The target is a bacterial SUF system NifU family Fe-S cluster assembly protein.

Target sequence: MDDALRDLYQQTILEHGRKPHNFGRLDPHSHAAKGSNPMCGDRVVVTLTVDGGRVADIRFEGRGCAISQASASIMTDLVKGRPLDEVRTLLDAFTAMATTGETPGGGLAEDDREAIRLMSGIHAFPMRVKCATLGWRTLEAALDNQSQTTTEAQPGKQEAAR

Starting minibinder: SDFYLFIFILLVADLSKEQFEKFKEKIEKKAKNINEDLKKFLKAMEKFMENGDEGEDELKEEFKKLTEKEIEMVIDVIEEVQQ

Backbone model:
């Protein structure tokens, strides 16, 4: 691996944690959801506009650990401007990497795969996997027209929801 | 290995002073005899927490000097104290 490229990737993850990209609330928005991680107390709100089947703009805000902030920041950079089917592919790839430790496979451009790999060290910190996935799970809920989600299992999920 | 380091630094950025004292206590108990590399690493963590980002490079360098066994111990302990 090129040392200069490695240094760039290292700087990118720390910057996302310190100065998250696309931070704030998008108003107006077409989709929104709240996410929570009861284990660490993290909370996030994702707001986005879907236009022409694409994510036209996206923001996130909330209270979270450095891991959830970095992951959500990277997420918003990756999905902004993308067709929804590509967003779903990125979401599935990140979730698989975070939960199973598998490197993202085919179906992703190299730059997208490398961006997801920035968080690959989360494998060594299993208590933090839910921190890393919170923003992505919240985006999933927003796209599925659900107003909120949690990183804990939800039996009988939508019977009470509108 | 470098990916573990950056996740670890993000975790240290969230450490409270109380959690760091517990971290030190658990490391000292598990290590039995704290060697020089581990002493320098603990000092680098403390410096990073006290001075913000100014101590980041020193913490990275000291982390890289740890053995595989010491890295596993440090990872386990930081997760324990941050629950």
């Amino acid at each position: 691996m090129d040392d200069a490229l490695r240094d760039l990737y290292q700087q990118t993850i720390l910057e996302h944690g310190r100065k998250p990209h696309n931070f704030g609330r998008l108003d107006p928005h077409s989709h929104a959801a709240k996410g929570s991680n009861p284990m660490c107390g993290d909370r996030v709100v994702v707001t986005l506009t879907v236009d022409g089947g694409r994510v036209a703009d996206i923001r996130f805000e909330g209270r979270g650990c450095a891991i959830s902030q970095a992951s959500a920041s990277i997420m918003t950079d990756l999905v902004k401007g993308r067709p929804l089917d590509e967003v779903r592919t990125l979401l599935d790839a990140f979730t698989a990497m975070a939960t199973t430790g598998e490197t993202p496979g085919g179906g992703l451009a190299e730059d997208d795969r490398e961006a997801i790999r920035l968080m690959s060290g989360i494998h060594a910190f299993p208590m933090r996997v839910k921190c890393a996935t919170l923003g992505w799970r919240t985006l999933e809920a927003a796209l599925d027209n659900q107003s909120q989600t949690t990183t804990e299992a939800q039996p009988g999920k939508q019977e009470a929801a509108r | 290995s470098d990916f573990y380091l950056f996740i670890f630094i993000l975790l240290v950025a969230d450490l409270s002073k109380e959690q760091f004292e517990k971290f030190k206590e658990k490391i000292e108990k598990k290590a039995k005899n704290i060697n020089e590399d581990l002493k320098k690493f603990l000092k680098a963590m403390e410096k990073f927490m006290e001075n913000g980002d100014e101590g980041e490079d020193e913490l990275k360098e000291e982390f890289k000097k740890l053995t595989e066994k010491e890295i596993e111990m440090v990872i386990d302990v930081i997760e324990e104290v941050q629950q």

All structures and binding effects described here come from computation rather than measurement.

Each round makes swaps in the parent, the best binder so far. Is L11Y with E79I expected to keep, gain or lose binding? Binder L11 rests against target I67, F125 and R128, while E79 touches F125 and M127 and hydrogen-bonds to the M127 backbone.

Result: Likely to lose binding, by a large margin. No reliable pose emerges. Tyrosine may crowd the site, and isoleucine's side chain cannot hydrogen-bond.

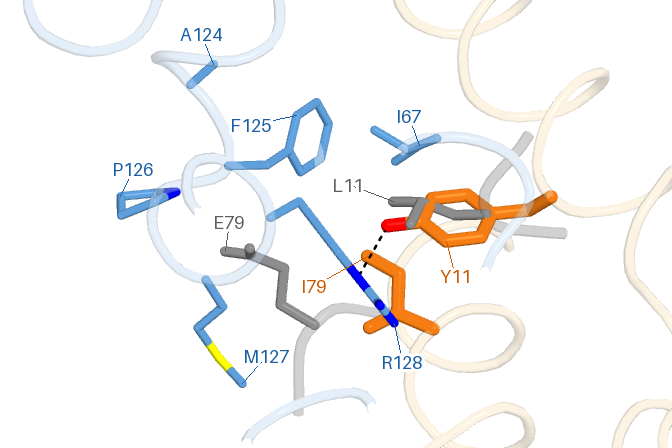
L11Y and E79I near target I67, F125, M127 and R128, with old side chains gray, new ones orange and target residues blue. The close-ups each come from a single predicted structure, whose polar contacts are dashed; a bond that most other predictions lack is treated as absent in the text.

True or false: would F8Y with L11K boost predicted affinity? Binder F8 only grazes target F125, which L11 also contacts.

Result: False; predicted affinity falls steeply, and the placement is uncertain. Burying a charged lysine near target R128 is plausibly costly.

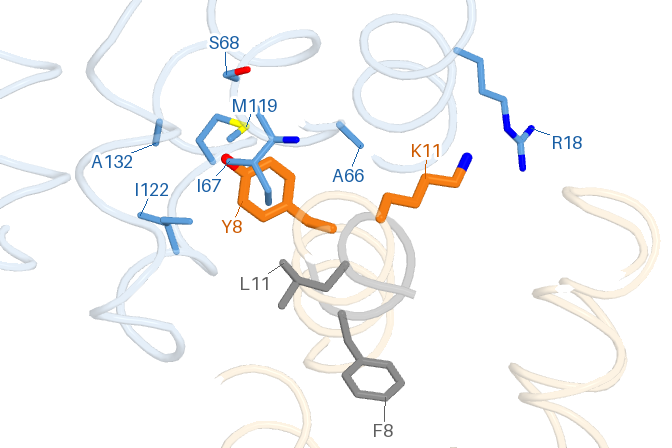
L11K and F8Y overlaid on the parent's pose, with target A66, I67 and I122.

Would you classify predicted binding with D53K and K60L as increased, decreased or unchanged? Binder D53 forms a salt bridge with target R18; K60 has no lasting target contact.

Result: Greatly decreased, with no dependable model of the complex. The charge reversal probably turns attraction to R18 into repulsion.

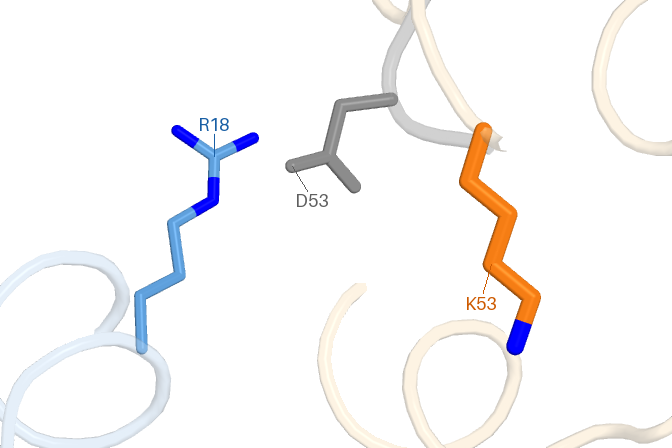
D53K beside target R18.

Should D2L with D14L keep, gain or lose binding? Binder D2 pairs with target R6, and D14 lies against C65 and A66, hydrogen-bonding to the A66 backbone.

Result: A large loss is predicted, and the pose is unresolved. Leucine can supply neither polar interaction, so either swap could be responsible.

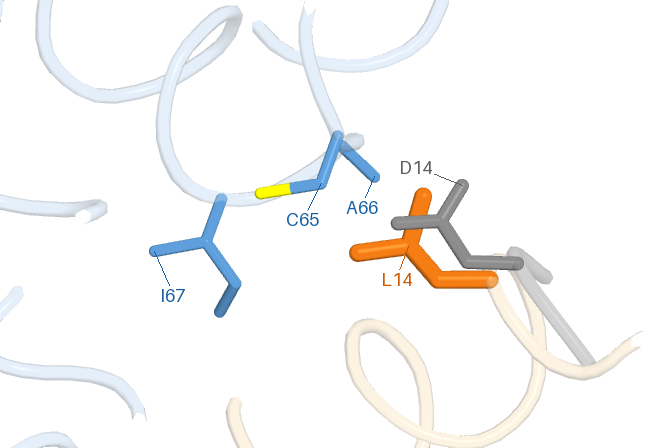
D14L overlaid on the parent's pose, with target C65, A66 and I67.

True or false: would F8L with L11A raise modelled affinity? Both shrink side chains on the binder's first helix that reach target F125, F8 only marginally.

Result: False; modelled affinity goes down, without a trustworthy pose. Alanine may leave a gap beside target I67 and F125.

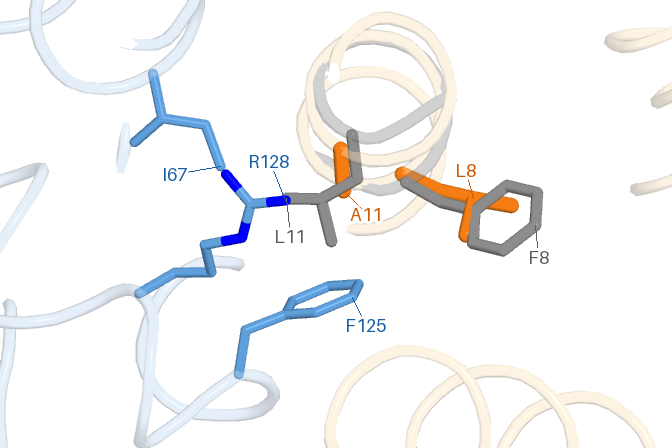
L11A and F8L near target I67, F125 and R128.

Is predicted binding increased, decreased or unchanged by F8Y with E56K? Binder F8 skims target F125, and E56 leans on L14.

Result: Decreased, and the binder's position is in doubt. Lysine might be repelled by target R18 nearby, but F8Y is never tested alone and may contribute.

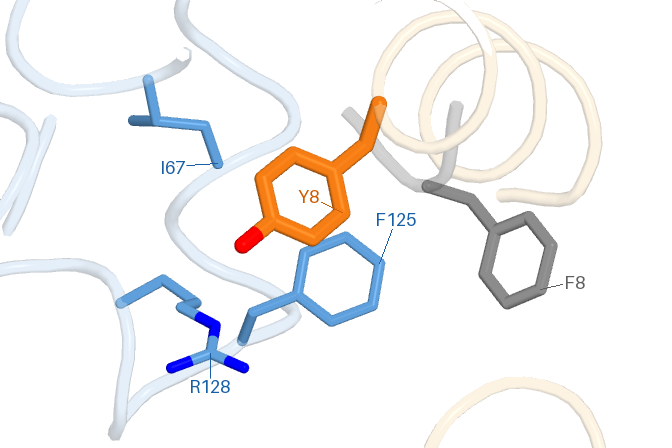
F8Y with target I67, F125 and R128.

What would you expect of F3Y with E79F: binding kept, gained or lost? Binder F3 sits on target R117 and L118, and E79 bonds to the M127 backbone.

Result: Likely to lose a great deal, with no convincing pose. Phenylalanine, like isoleucine earlier, gives up the hydrogen bond from position 79, a possible shared cause.

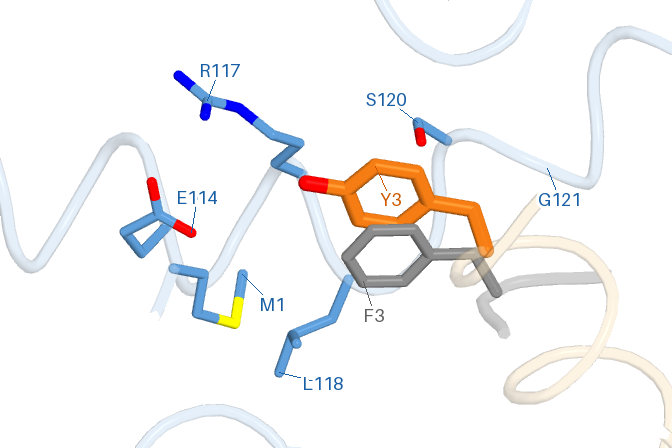
F3Y among target R117, L118, S120 and G121.

True or false: would L10N with E79L improve computed affinity? Binder L10 nestles against target I13, A66 and I67; E79 contacts F125 and M127.

Result: False; computed affinity drops sharply, and no firm pose is found. Polar asparagine probably suits that greasy patch poorly. Every hydrophobic replacement of E79 has fared badly, though always alongside another swap.

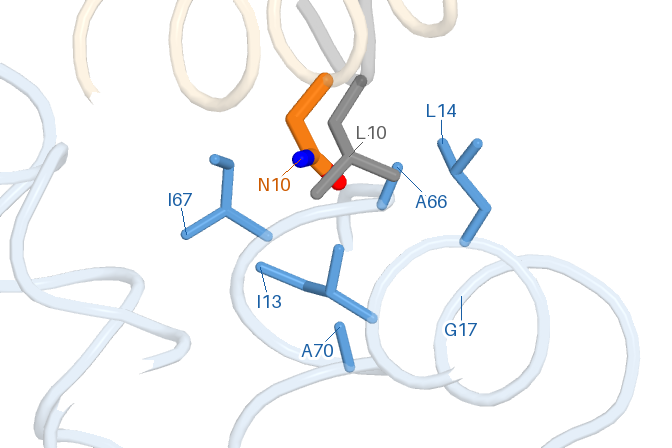
L10N overlaid on the parent's pose, with target I13, A66 and I67.

How would you classify the predicted effect of F3L with I7V? Binder F3 touches target R117 and L118, while I7 is surrounded by I67, M119, G121, I122 and F125.

Result: Decreased binding, with an uncertain pose. Valine is one carbon smaller and may underfill this pocket, although F3L could also matter.

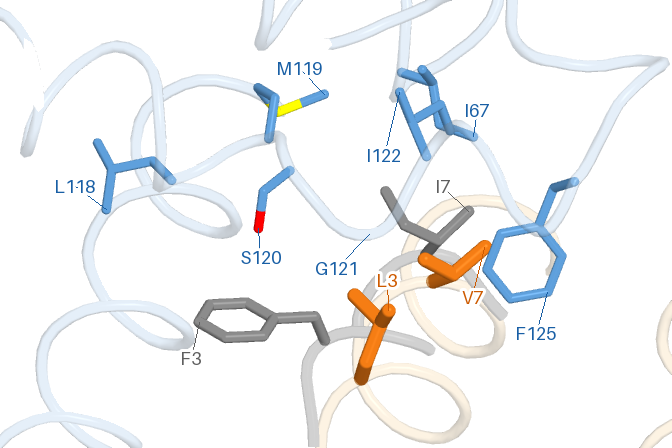
I7V and F3L near target I67, L118, M119, I122 and F125.

Is D14Y with I75M likely to keep, gain or lose binding? Binder D14 hydrogen-bonds to the backbone of target A66, and I75 rests on F125.

Result: Likely to lose heavily, and the complex cannot be modelled reliably. Tyrosine, like leucine before it, probably cannot reproduce the short aspartate's backbone bond.

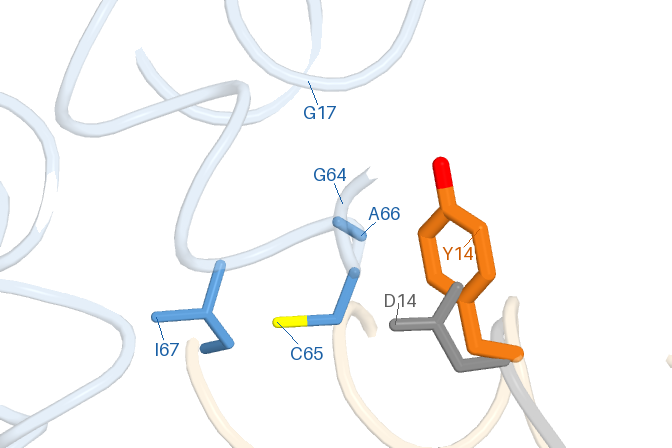
D14Y overlaid on the parent's pose, with target C65, A66 and I67.

True or false: would L11M with D76E boost predicted affinity? Binder L11 meets target I67, F125 and R128; D76 makes no consistent target contact.

Result: True, predicted affinity goes up, and this variant becomes the parent. M11 keeps leucine's partners, E76 stays off the interface, and binder F6 gains contact with target L118. Flexible, nonpolar methionine may fit where tyrosine, lysine and alanine seem not to, but its effect cannot be separated from D76E.

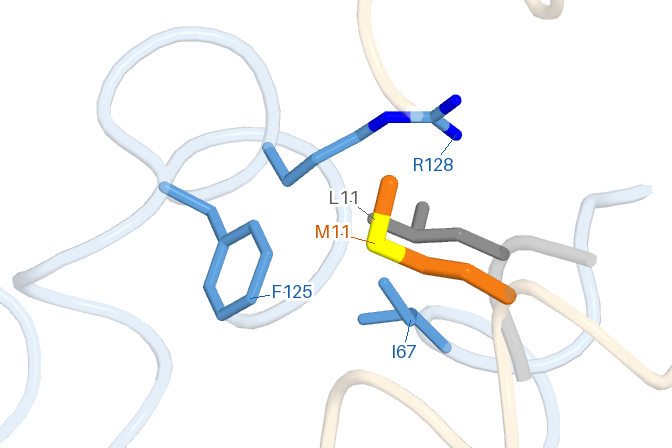
L11M against target I67, F125 and R128.

Do F3H and I9M leave predicted binding increased, decreased or unchanged? In the new parent, binder F3 touches target R117 and I9 touches L14.

Result: Essentially unchanged, so the parent stays. H3 contacts target R117 and S120, hydrogen-bonding to the R117 backbone and to S120, while M9 still meets L14. Binder F6 leaves target L118 and binder K60 leaves Q10, perhaps offsetting the new bonds.

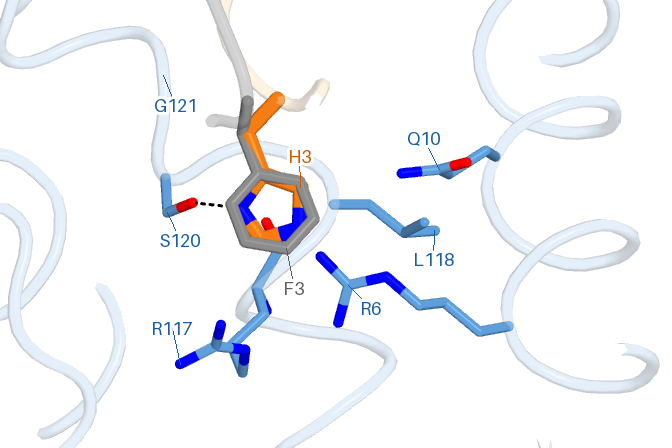
F3H near target R117 and S120.

Would F3P with D53E be expected to keep, gain or lose binding? Binder F3 lies on target R117, and D53 pairs with R18.

Result: Likely to gain binding; both swaps carry forward. P3 merely brushes target Q10, S120 and G121. The longer E53 keeps the salt bridge and also presses against R18. Binder F6 picks up Q11 and L14, while its L118 contact disappears, as do those of binder L10 with A70 and K60 with Q10. Glutamate's reach may help, as may proline, which is often well suited to the start of a helix.

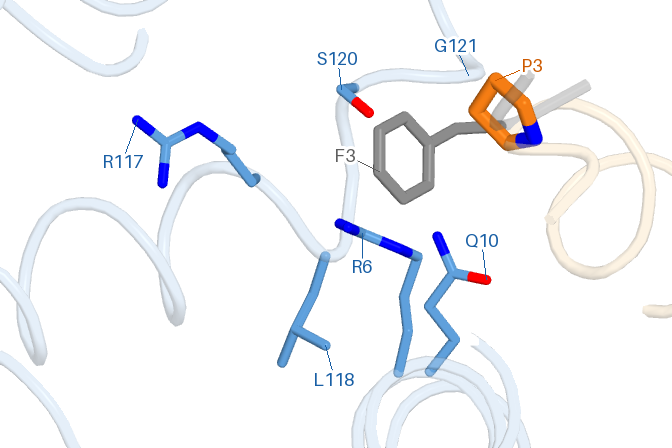
F3P near target Q10, R117, S120 and G121.

True or false: would D2N with A13M strengthen modelled binding? Binder D2 now hardly reaches target Q10, and A13 has no stable target contact.

Result: True, modelled affinity rises, giving a new parent. M13 reaches target R18 and A66, whereas N2 only skims D7 and Q10. Binder P3 settles onto target G121, and L10 regains A70. Methionine filling unused space is the likelier explanation, though neither swap is tested alone.

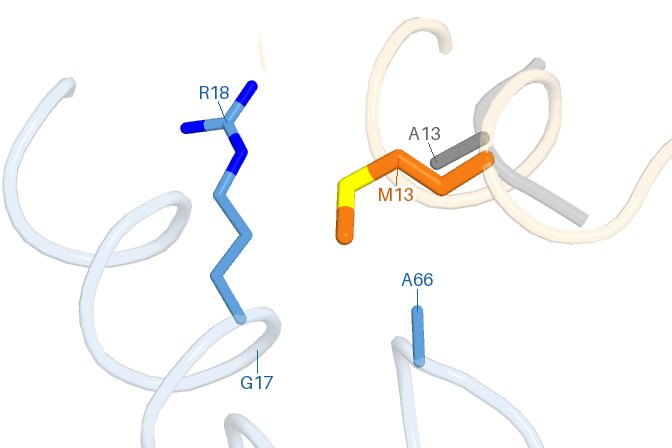
A13M with target G17, R18 and A66.

Is the predicted effect of F6K with K60R an increase, a decrease or no change? Binder F6 covers target Q10, Q11, I13 and L14, and K60 hydrogen-bonds to Q11.

Result: A decrease, so neither swap is kept. K6 retains only I13, and R60 makes no steady contact. Losing the ring's broad coverage, the Q11 bond or both probably accounts for it.

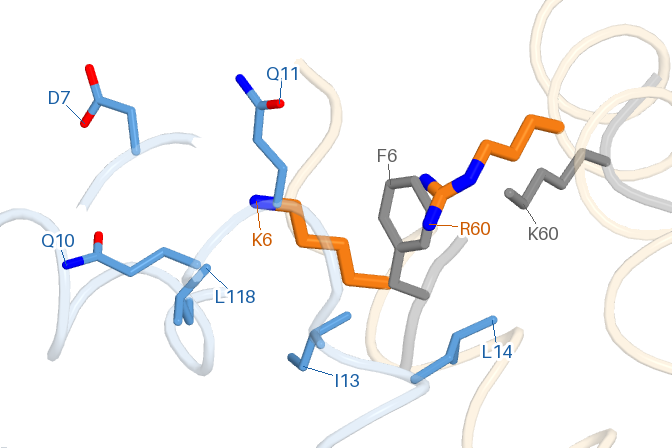
F6K and K60R near target Q10, Q11, I13 and L14.

Should F6Y with K24I keep, gain or lose binding? Binder F6 spans target Q10, Q11, I13 and L14; K24 has no regular target partner.

Result: Likely to keep it about level, and the parent stays. Y6 preserves the ring's contacts and also touches and hydrogen-bonds to target D7. I24 remains off the interface, and binder Q83 gains contact with target M127. The new bond may only repay the cost of shedding water.

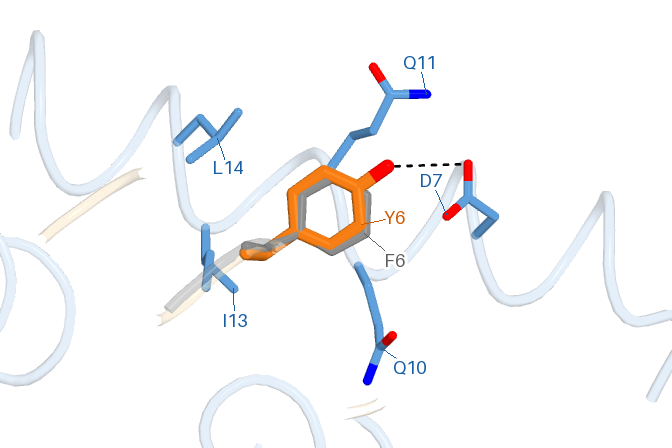
F6Y with target D7, Q10, Q11, I13 and L14.

The best design overall carries D2N, F3P, L11M, A13M, D53E and D76E. It is predicted to bind far better than the start, and its interface is modelled with confidence.

Final sequence: SNPYLFIFILMVMDLSKEQFEKFKEKIEKKAKNINEDLKKFLKAMEKFMENGEEGEDELKEEFKKLTEKEIEMVIEVIEEVQQ

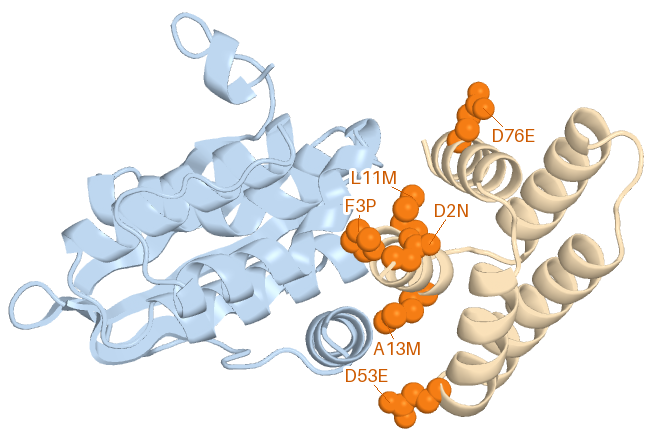
The final complex, target pale blue and binder pale orange, with side chains that differ from the start as orange spheres.

Because the swaps come in pairs, the lessons for single positions are inferences. The predictions favor a nonpolar face on the binder's first helix: I7 in the pocket of target M119, I122 and F125, L10 against I13, A66 and I67, and M11 against I67, F125 and R128. An aromatic ring at binder position 6 covers target Q10 to L14, and M13 extends the contact to R18 and A66. Position 3 can do without a large side chain.

Around that core, the models favor polar anchors: binder D14 and E79 bonding to the backbones of target A66 and M127, E53 and E56 pairing with R18, and K60 bonding to Q11. They argue against shrinking the core side chains or making them polar or charged, putting tyrosine at position 11, placing lysine near target R18, and trading the backbone-binding acids for hydrophobic residues.